# Side-chain changes in a minibinder against ribosomal protein bS6

The target was bS6, a protein of the small ribosomal subunit, from Chloroflexota; the sequence may represent one domain of it. Its site comprised a face of β-strands, adjoining loops and part of a helix. The binder was a helical protein of 92 residues. All structures and binding outcomes described here were computed by a model, not measured in an experiment.

Target sequence: MREYELTFIVSPSGEEDQLQATIERVSRLVAGVEGEVTDVQPWGRRRLAYPIRHQRDGYFVTLRLRCRAQATAEIERALGLTEEVLRHLLVRWEAA

Starting binder sequence: PREEAREVLEGMEEFFRLQEEGKLSEEEIERFIRRMKGIQGAIEELLKREGSRDLEKLFFILELFISNAPNPEVMTRERFAKYMRVAREIAQ

Folding the sequences together gives this model.
């Protein structure tokens, strides 16, 4: 088991609960590969420097998670298929 | 991708140094935003021609920086340390 940080941008279009619903969906994706989300760090809603799919704003959020290293490719693949996730970055977490 | 990663890393290091020294004016923040947007645009053009995971990472790191540059609550060396580490690895 290794720790990772997953930062992603959630589309602002949809119901007011879209950020929370998306966090729950991403958490289920992580659980589906026997991983666990251990922390949620919202950044807030920010204007995008580069519009994505005609969206000018997005919700930025970082999750800390634990999973096997072999599971990271599946997590990234699943995030790429998640329509409300405009962009994502998965990096290995390391203590400073 | 090494040249782009070096430019991104250098910009982030200079930004946080000026911030910590109390020398990061609104004009300086806007200058950094324009500089980083230029790099991001160049990376976008490269990504249209070829898939590169390193370039995708740099693109998103720049998005995080540009979108949040005016917000000192999130624009901290601590929060960005991991992204600077990624850029440093790509630059090598």
């Amino acid at each position: 088991m290794r720790e990772y940080e997953l930062t992603f941008i959630v589309s602002p279009s949809g119901e007011e609960d879209q950020l929370q619903a998306t966090i729950e969906r991403v958490s289920r994706l992580v659980a589906g590969v026997e991983g666990e989300v251990t922390d949620v760090q919202p950044w807030g809603r920010r204007r995008l420097a580069y519009p994505i799919r005609h969206q000018r704003d997005g919700y930025f959020v970082t999750l800390r998670l634990r999973c096997r290293a072999q599971a990271t490719a599946e997590i990234e693949r699943a995030l790429g298929l998640t329509e409300e996730v405009l962009r994502h970055l998965l990096v290995r977490w390391e203590a400073a | 991708p090494r040249e782009e990663a070096r430019e991104v890393l250098e910009g982030m290091e200079e930004f946080f140094r000026l911030q910590e020294e109390g020398k990061l004016s609104e004009e300086e923040i806007e200058r950094f935003i324009r500089r980083m947007k230029g790099i991001q645009g160049a990376i976008e053009e490269l990504l249209k021609r070829e898939g590169s995971r390193d370039l995708e990472k740099l693109f998103f790191i720049l998005e995080l920086f540009i979108s949040n540059a005016p917000n000192p609550e999130v624009m901290t060396r601590e929060r960005f340390a991991k992204y600077m580490r990624v850029a440093r690895e790509i630059a090598q």

Each trial mutated the best binder so far, called the parent sequence, and was compared with it. Mutations were carried forward only where stated.

## Binder helix 3 and its neighbors

Trial 1 combined Ile61→Val in helix 3 with Arg79→Val in helix 4 and was strongly disfavored by the calculation. Binder Arg79 had rested against target Trp43, which the short valine no longer reliably reached. Position 61 only grazed target Leu89 with either side chain. Binder Glu44 and Glu63 also lost hydrogen bonds to target Tyr50.

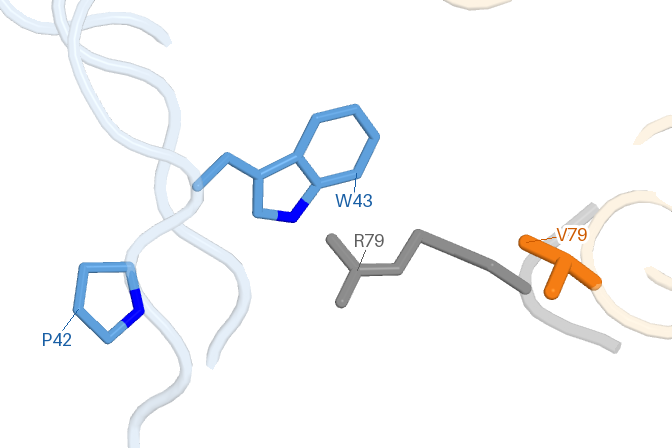
Arg79→Val near target Pro42 and Trp43, with the old side chain gray, the new one orange and target residues blue. These views use one predicted model apiece and draw its polar contacts as dashes; the discussion ignores those that don't recur across predictions.

In trial 2, Phe59→Tyr and Ile61→Arg, both in helix 3, were predicted to be severely damaging. Binder Phe59 had lain against target Tyr50 and Arg87, but the mutant could not be placed reliably. An added hydroxyl or a charge near target Leu89 may have been responsible.

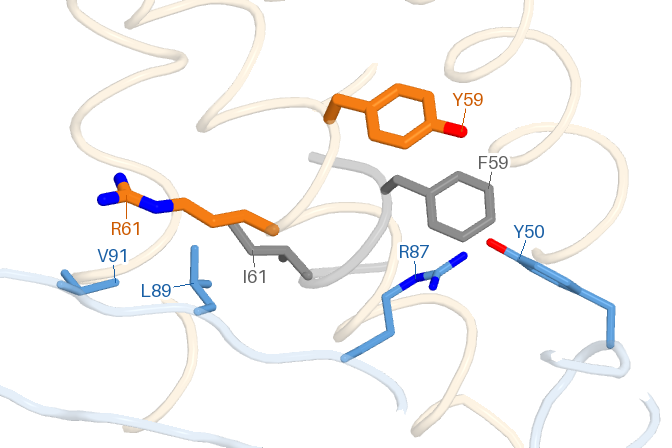
Phe59→Tyr and Ile61→Arg with target Tyr50, Arg87, Leu89 and Val91.

Trial 3 introduced Glu44→Leu in helix 2 alongside Ile61→Trp and Glu63→Ser, and the design was predicted to bind far worse. Its placement was uncertain. Binder Glu63 had touched target Leu48 and Ala49 and hydrogen-bonded to the backbone of Ala49 and Tyr50. Serine was probably too short to do this, although the bulky tryptophan or the loss of Glu44's bond to target Tyr50 could also have contributed.

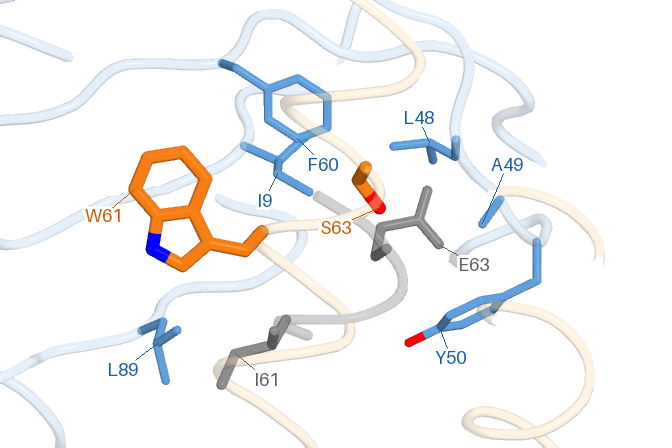
Glu63→Ser and Ile61→Trp with target Ile9, Leu48, Ala49, Tyr50, Phe60 and Leu89.

With Arg53→Gln in helix 3 and Lys82→Arg in helix 4, trial 4, the modelled interface improved. Binder Arg82 kept the lysine's salt bridge to target Glu5 and lay against Trp93 instead of Val91, plausibly because its flat guanidinium group suited an aromatic ring. Gln53 gave up the salt bridge to target Glu76. Elsewhere, binder Gln40 and Gly41 engaged target Tyr50, and binder Phe60 reached target Phe8. Both mutations entered the parent sequence.

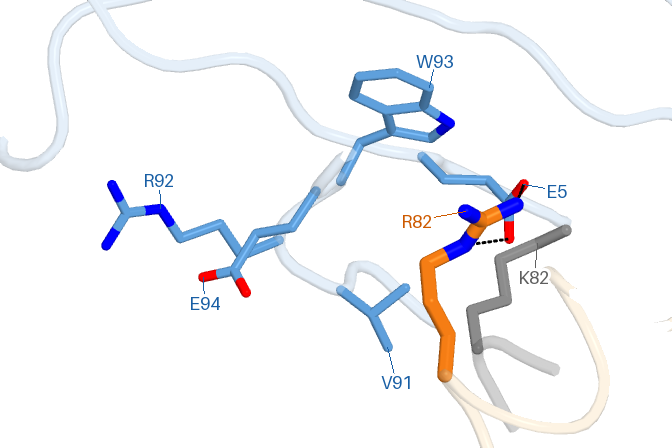
Lys82→Arg with target Glu5, Val91, Arg92, Trp93 and Glu94.

## The central sheet and adjoining loop

Trial 5 joined Glu63→Asp and Ile66→Val in helix 3 to Val74→Pro in a loop, a set computed to be highly unfavorable. Binder Asp63 formed a salt bridge with target Arg87 but abandoned Leu48 and Ala49, suggesting that glutamate's reach to that loop mattered more than charge alone. Val66 still touched target Ala49, while position 74 shifted from target Trp43 to Arg46.

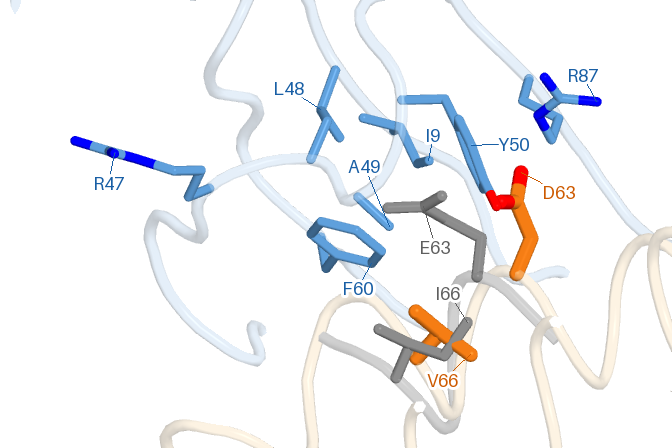
Glu63→Asp and Ile66→Val with target residues including Leu48, Ala49, Tyr50 and Arg87.

The calculation heavily disfavored Phe60→Leu with Arg82→Phe in trial 6, and no dependable arrangement of the complex emerged. Binder Phe60, in helix 3, had spanned target Thr7, Phe8, Ile9, Arg87, His88 and Leu89. Leucine probably covered less of this surface, while phenylalanine at 82 could not pair with the charge of target Glu5.

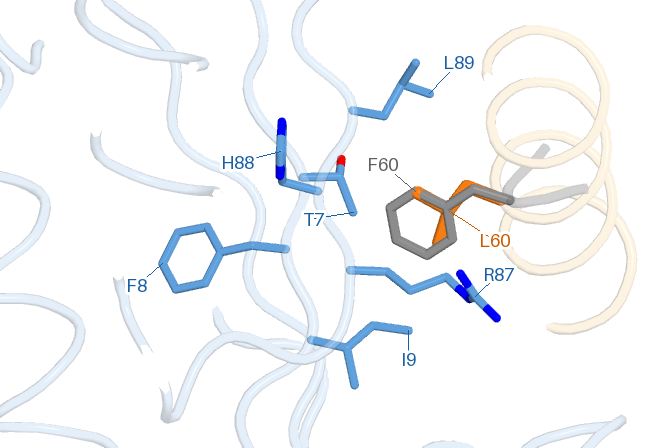
Phe60→Leu with target Thr7, Phe8, Ile9, Arg87, His88 and Leu89.

In trial 7, Lys37→Gln in helix 2 and Asn68→Lys in helix 3 made the modelled interface deteriorate sharply. Binder Lys68 still touched target Trp43, but replaced a hydrogen bond to target Arg46 with a nearby positive charge, which likely repelled it. A new hydrogen bond from the backbone of binder Gln37 to target Tyr50 did not rescue the design.

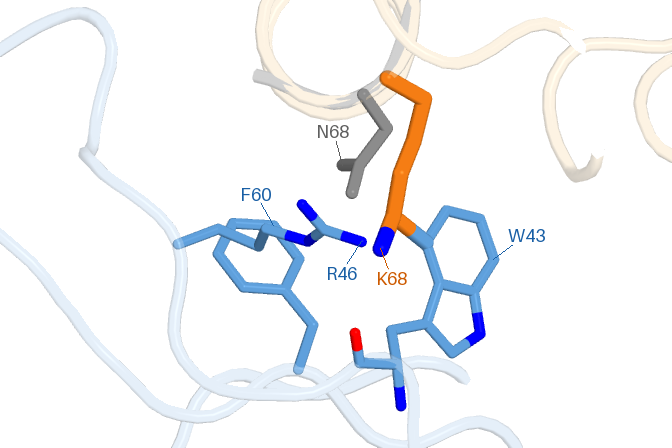
Asn68→Lys with target Trp43, Arg46 and Phe60.

Trial 8, Leu64→Arg with Ser67→Ala in helix 3, was predicted to be very damaging and left the binder's position unresolved. Binder Leu64 had nestled among target Thr7, Trp43 and Phe60, a largely nonpolar setting where a charge would probably be costly to bury. Alanine also lacked the hydroxyl with which Ser67 had bonded to the backbone of target Arg47.

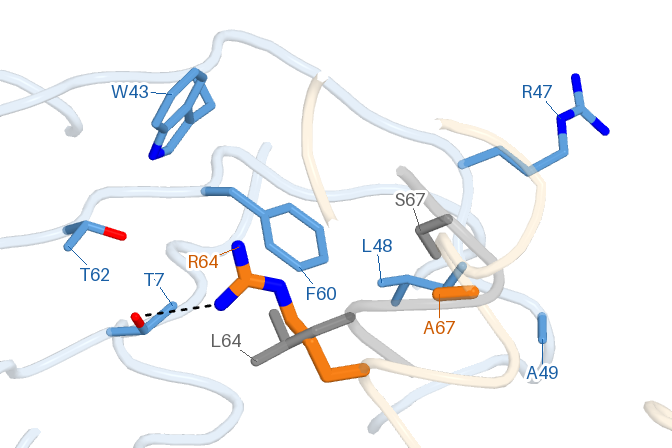
Leu64→Arg and Ser67→Ala with target residues including Thr7, Trp43, Arg47 and Phe60.

## Binder helix 4 and the target's C-terminal end

Arg82→Met and Val86→Ala, in trial 9, were computed to be unfavorable. Binder Met82 made contact with target Glu5, Val91 and Trp93 but could not form the salt bridge. The smaller Ala86 only brushed target Val91, which valine had covered. Either loss could have accounted for the decline.

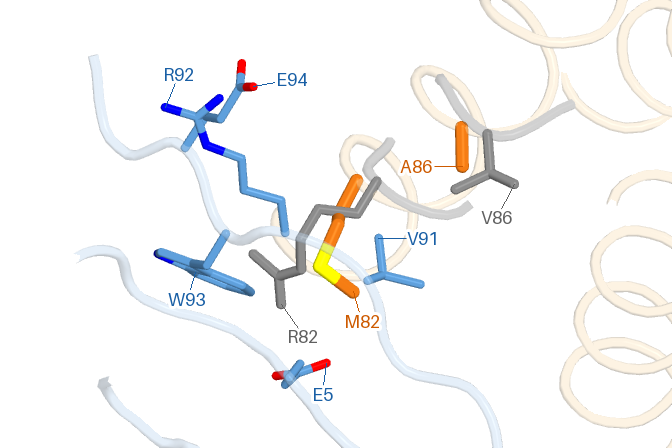
Arg82→Met and Val86→Ala with target Glu5, Val91, Arg92, Trp93 and Glu94.

Trial 10 paired Ile61→Val with Arg85→Glu and was predicted to bind worse. The shorter valine loosened the contact with target Leu89. Binder Arg85 had been in marginal contact with target Arg92 and Glu94, and glutamate held neither, perhaps being repelled by Glu94. Binder Arg82 also exchanged its salt bridge with target Glu5 for a hydrogen bond to the Arg92 backbone.

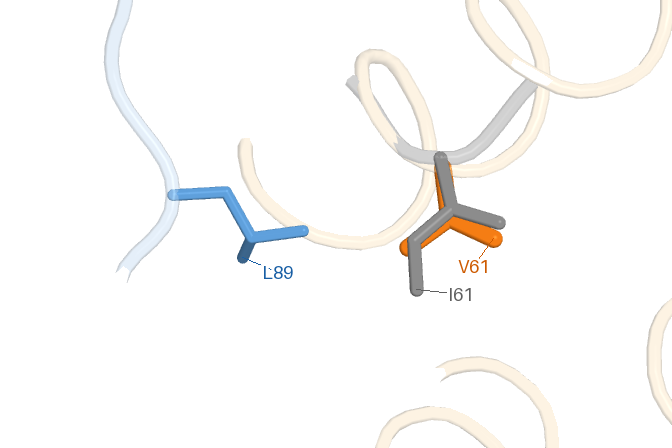
Ile61→Val beside target Leu89.

## The nonpolar face and its rim

In trial 11, Gly41→Ala in helix 2 and Phe60→Tyr were strongly disfavored by the calculation. Binder Tyr60 retained target Arg87, His88 and Leu89 but lost Thr7, Phe8 and Ile9, as though the hydroxyl kept the ring from seating fully. Ala41 lacked the glycine's backbone hydrogen bond to target Tyr50.

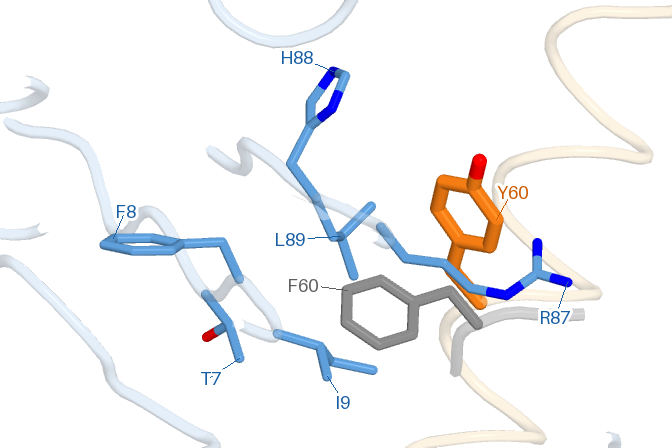
Phe60→Tyr with target Thr7, Phe8, Ile9, Arg87, His88 and Leu89.

The modelled interface deteriorated greatly in trial 12, which combined Phe59→Leu, Leu64→Phe and the loop mutation Met75→Lys. Binder Leu59 kept target Arg87 but lost Tyr50, and Phe64 kept target Trp43 and Phe60 but lost Thr7. Lys75 dropped a faint contact with target Trp43. Since both helix positions stayed hydrophobic, side-chain shape may have mattered as well.

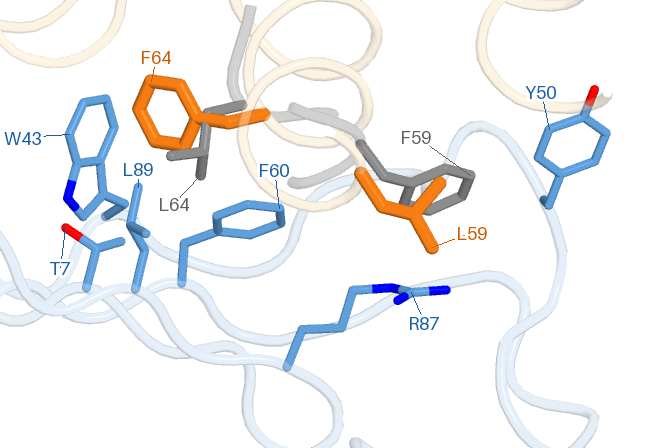
Leu64→Phe and Phe59→Leu with target Thr7, Trp43, Tyr50, Phe60, Arg87 and Leu89.

Trial 13, Lys57→Arg in helix 3 with Ala81→Arg in helix 4, was predicted to be advantageous. Binder Arg57 preserved the lysine's contact with target Leu89 and added a hydrogen bond to the Leu90 backbone, a plausible source of the gain. Arg81 made no lasting contact, although binder Arg85 gained a salt bridge with target Glu94. Both mutations were carried forward.

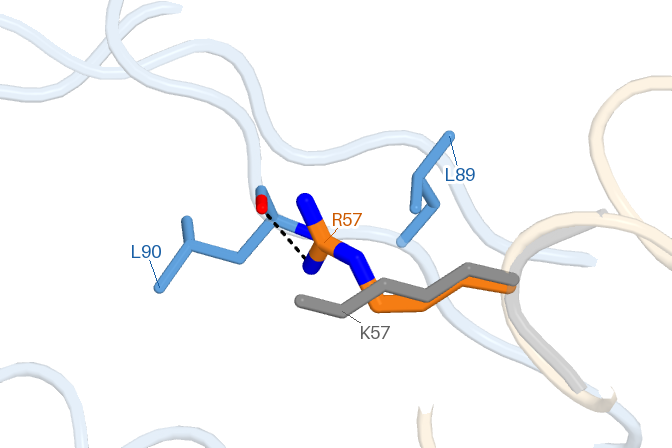
Lys57→Arg with target Leu89 and Leu90.

In trial 14, Gln53→Arg, Leu62→Ala in helix 3 and Pro70→Arg in a loop were together favored by the calculation. Binder Arg53 restored the salt bridge with target Glu76, suggesting that the earlier glutamine had merely accompanied a useful change. Positions 62 and 70 had no consistent target contact before or after, so contacts did not explain any part they played. Binder Tyr83 gained a hydrogen bond to target Glu5 and contact with Val91. This design became the parent sequence.

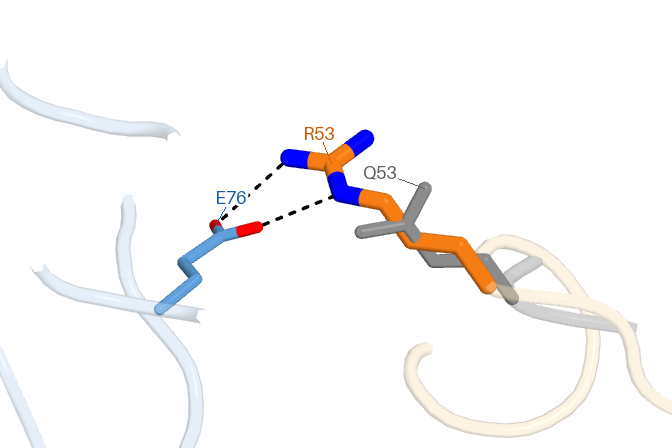
Gln53→Arg beside target Glu76.

Glu7→Arg in helix 1, with Gly41→Lys and Glu44→Leu in helix 2, was predicted to be tolerated in trial 15, with essentially no change. Binder positions 7 and 41 did not engage the target in either design, and Leu44 lay against target Tyr50 as glutamate had. That contact apparently needed no charge. The parent sequence was retained.

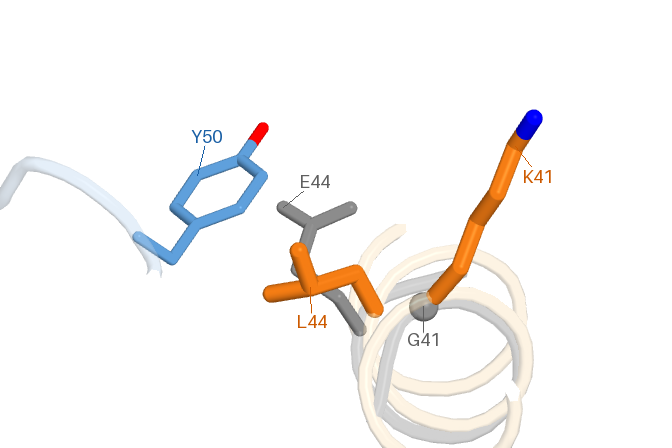
Glu44→Leu and Gly41→Lys near target Tyr50.

Trial 16 introduced Arg57→Tyr, Phe60→Leu and Glu63→Trp, which were computed to be highly unfavorable. The complex could not be modelled with certainty. The mutations removed the arginine that had bonded to target Leu90 and by now also Glu76, the ring that had covered the sheet, and the carboxylate that had held the backbone of target Ala49 and Tyr50. Their separate costs were unknown.

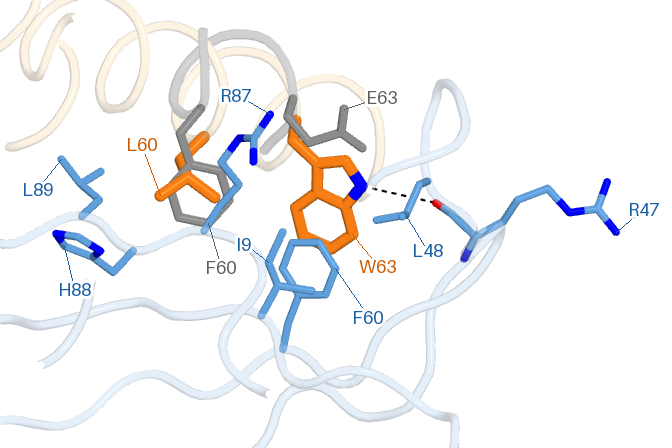
Glu63→Trp and Phe60→Leu with target residues including Ile9, Leu48, Arg87 and Leu89.

With Gln40→Leu, Phe60→Asn and Ser67→Ala, the design in trial 17 was predicted to bind much worse. Binder Asn60 touched target Arg87 and bonded to the His88 backbone but left Thr7, Phe8, Ile9 and Leu89, probably a poor exchange for broad nonpolar contact. Ala67 lost the hydrogen bond to the target Arg47 backbone, whereas Leu40, in helix 2, stayed against target Tyr50.

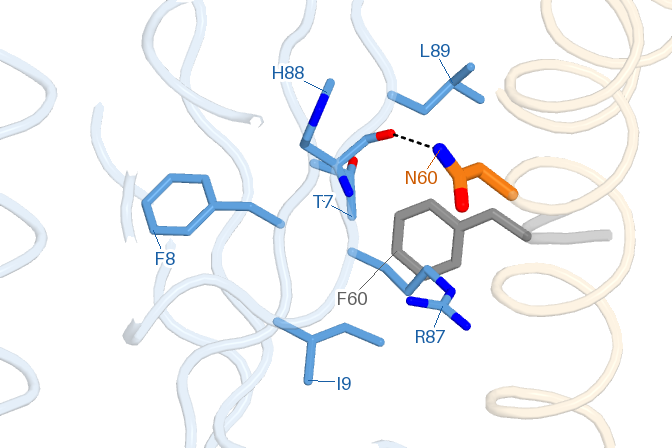
Phe60→Asn with target Thr7, Phe8, Ile9, Arg87, His88 and Leu89.

## The complete interface

The best design overall came from trial 14. It was predicted to bind far better than the start, with a confidently modelled interface. It carried Lys57→Arg, Leu62→Ala, Pro70→Arg, Ala81→Arg and Lys82→Arg, position 53 having returned to arginine.

Final binder sequence: PREEAREVLEGMEEFFRLQEEGKLSEEEIERFIRRMKGIQGAIEELLKREGSRDLERLFFIAELFISNARNPEVMTRERFRRYMRVAREIAQ

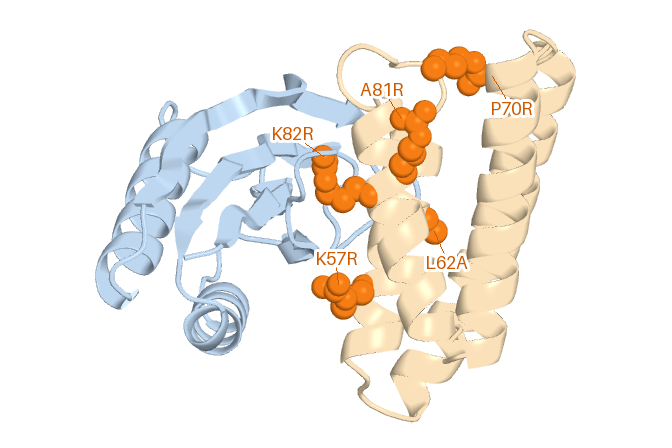
The final complex, with the target pale blue, the binder pale orange and side chains that differ from the start as orange spheres.

Because mutations were always tested in groups, preferences at single positions remained inferences. At the center, the predictions favored closely fitted nonpolar side chains on the binder: Phe60 across the strands bearing target Ile9 and Leu89, Leu64 against target Trp43 and Phe60, and Phe59 between target Tyr50 and Arg87. Ile61 and Val86 appeared worth keeping at full size. Binder Glu63 and Ser67 supplied hydrogen bonds to the target backbone from Arg47 to Tyr50, with glutamate's length apparently important.

Around the rim, the predictions favored arginine at binder positions 53 and 57 near target Glu76, and at 79 and 82, where it paired with target Glu5 while resting against Trp43 and Trp93, respectively. Binder Tyr83 added hydrogen bonds to target Glu5 and Thr7, and position 44 accepted glutamate or leucine. The calculations disfavored designs that replaced binder Phe60, put a charge at 64, shortened Glu63, removed the charge at 82, or placed lysine at 68 beside target Arg46.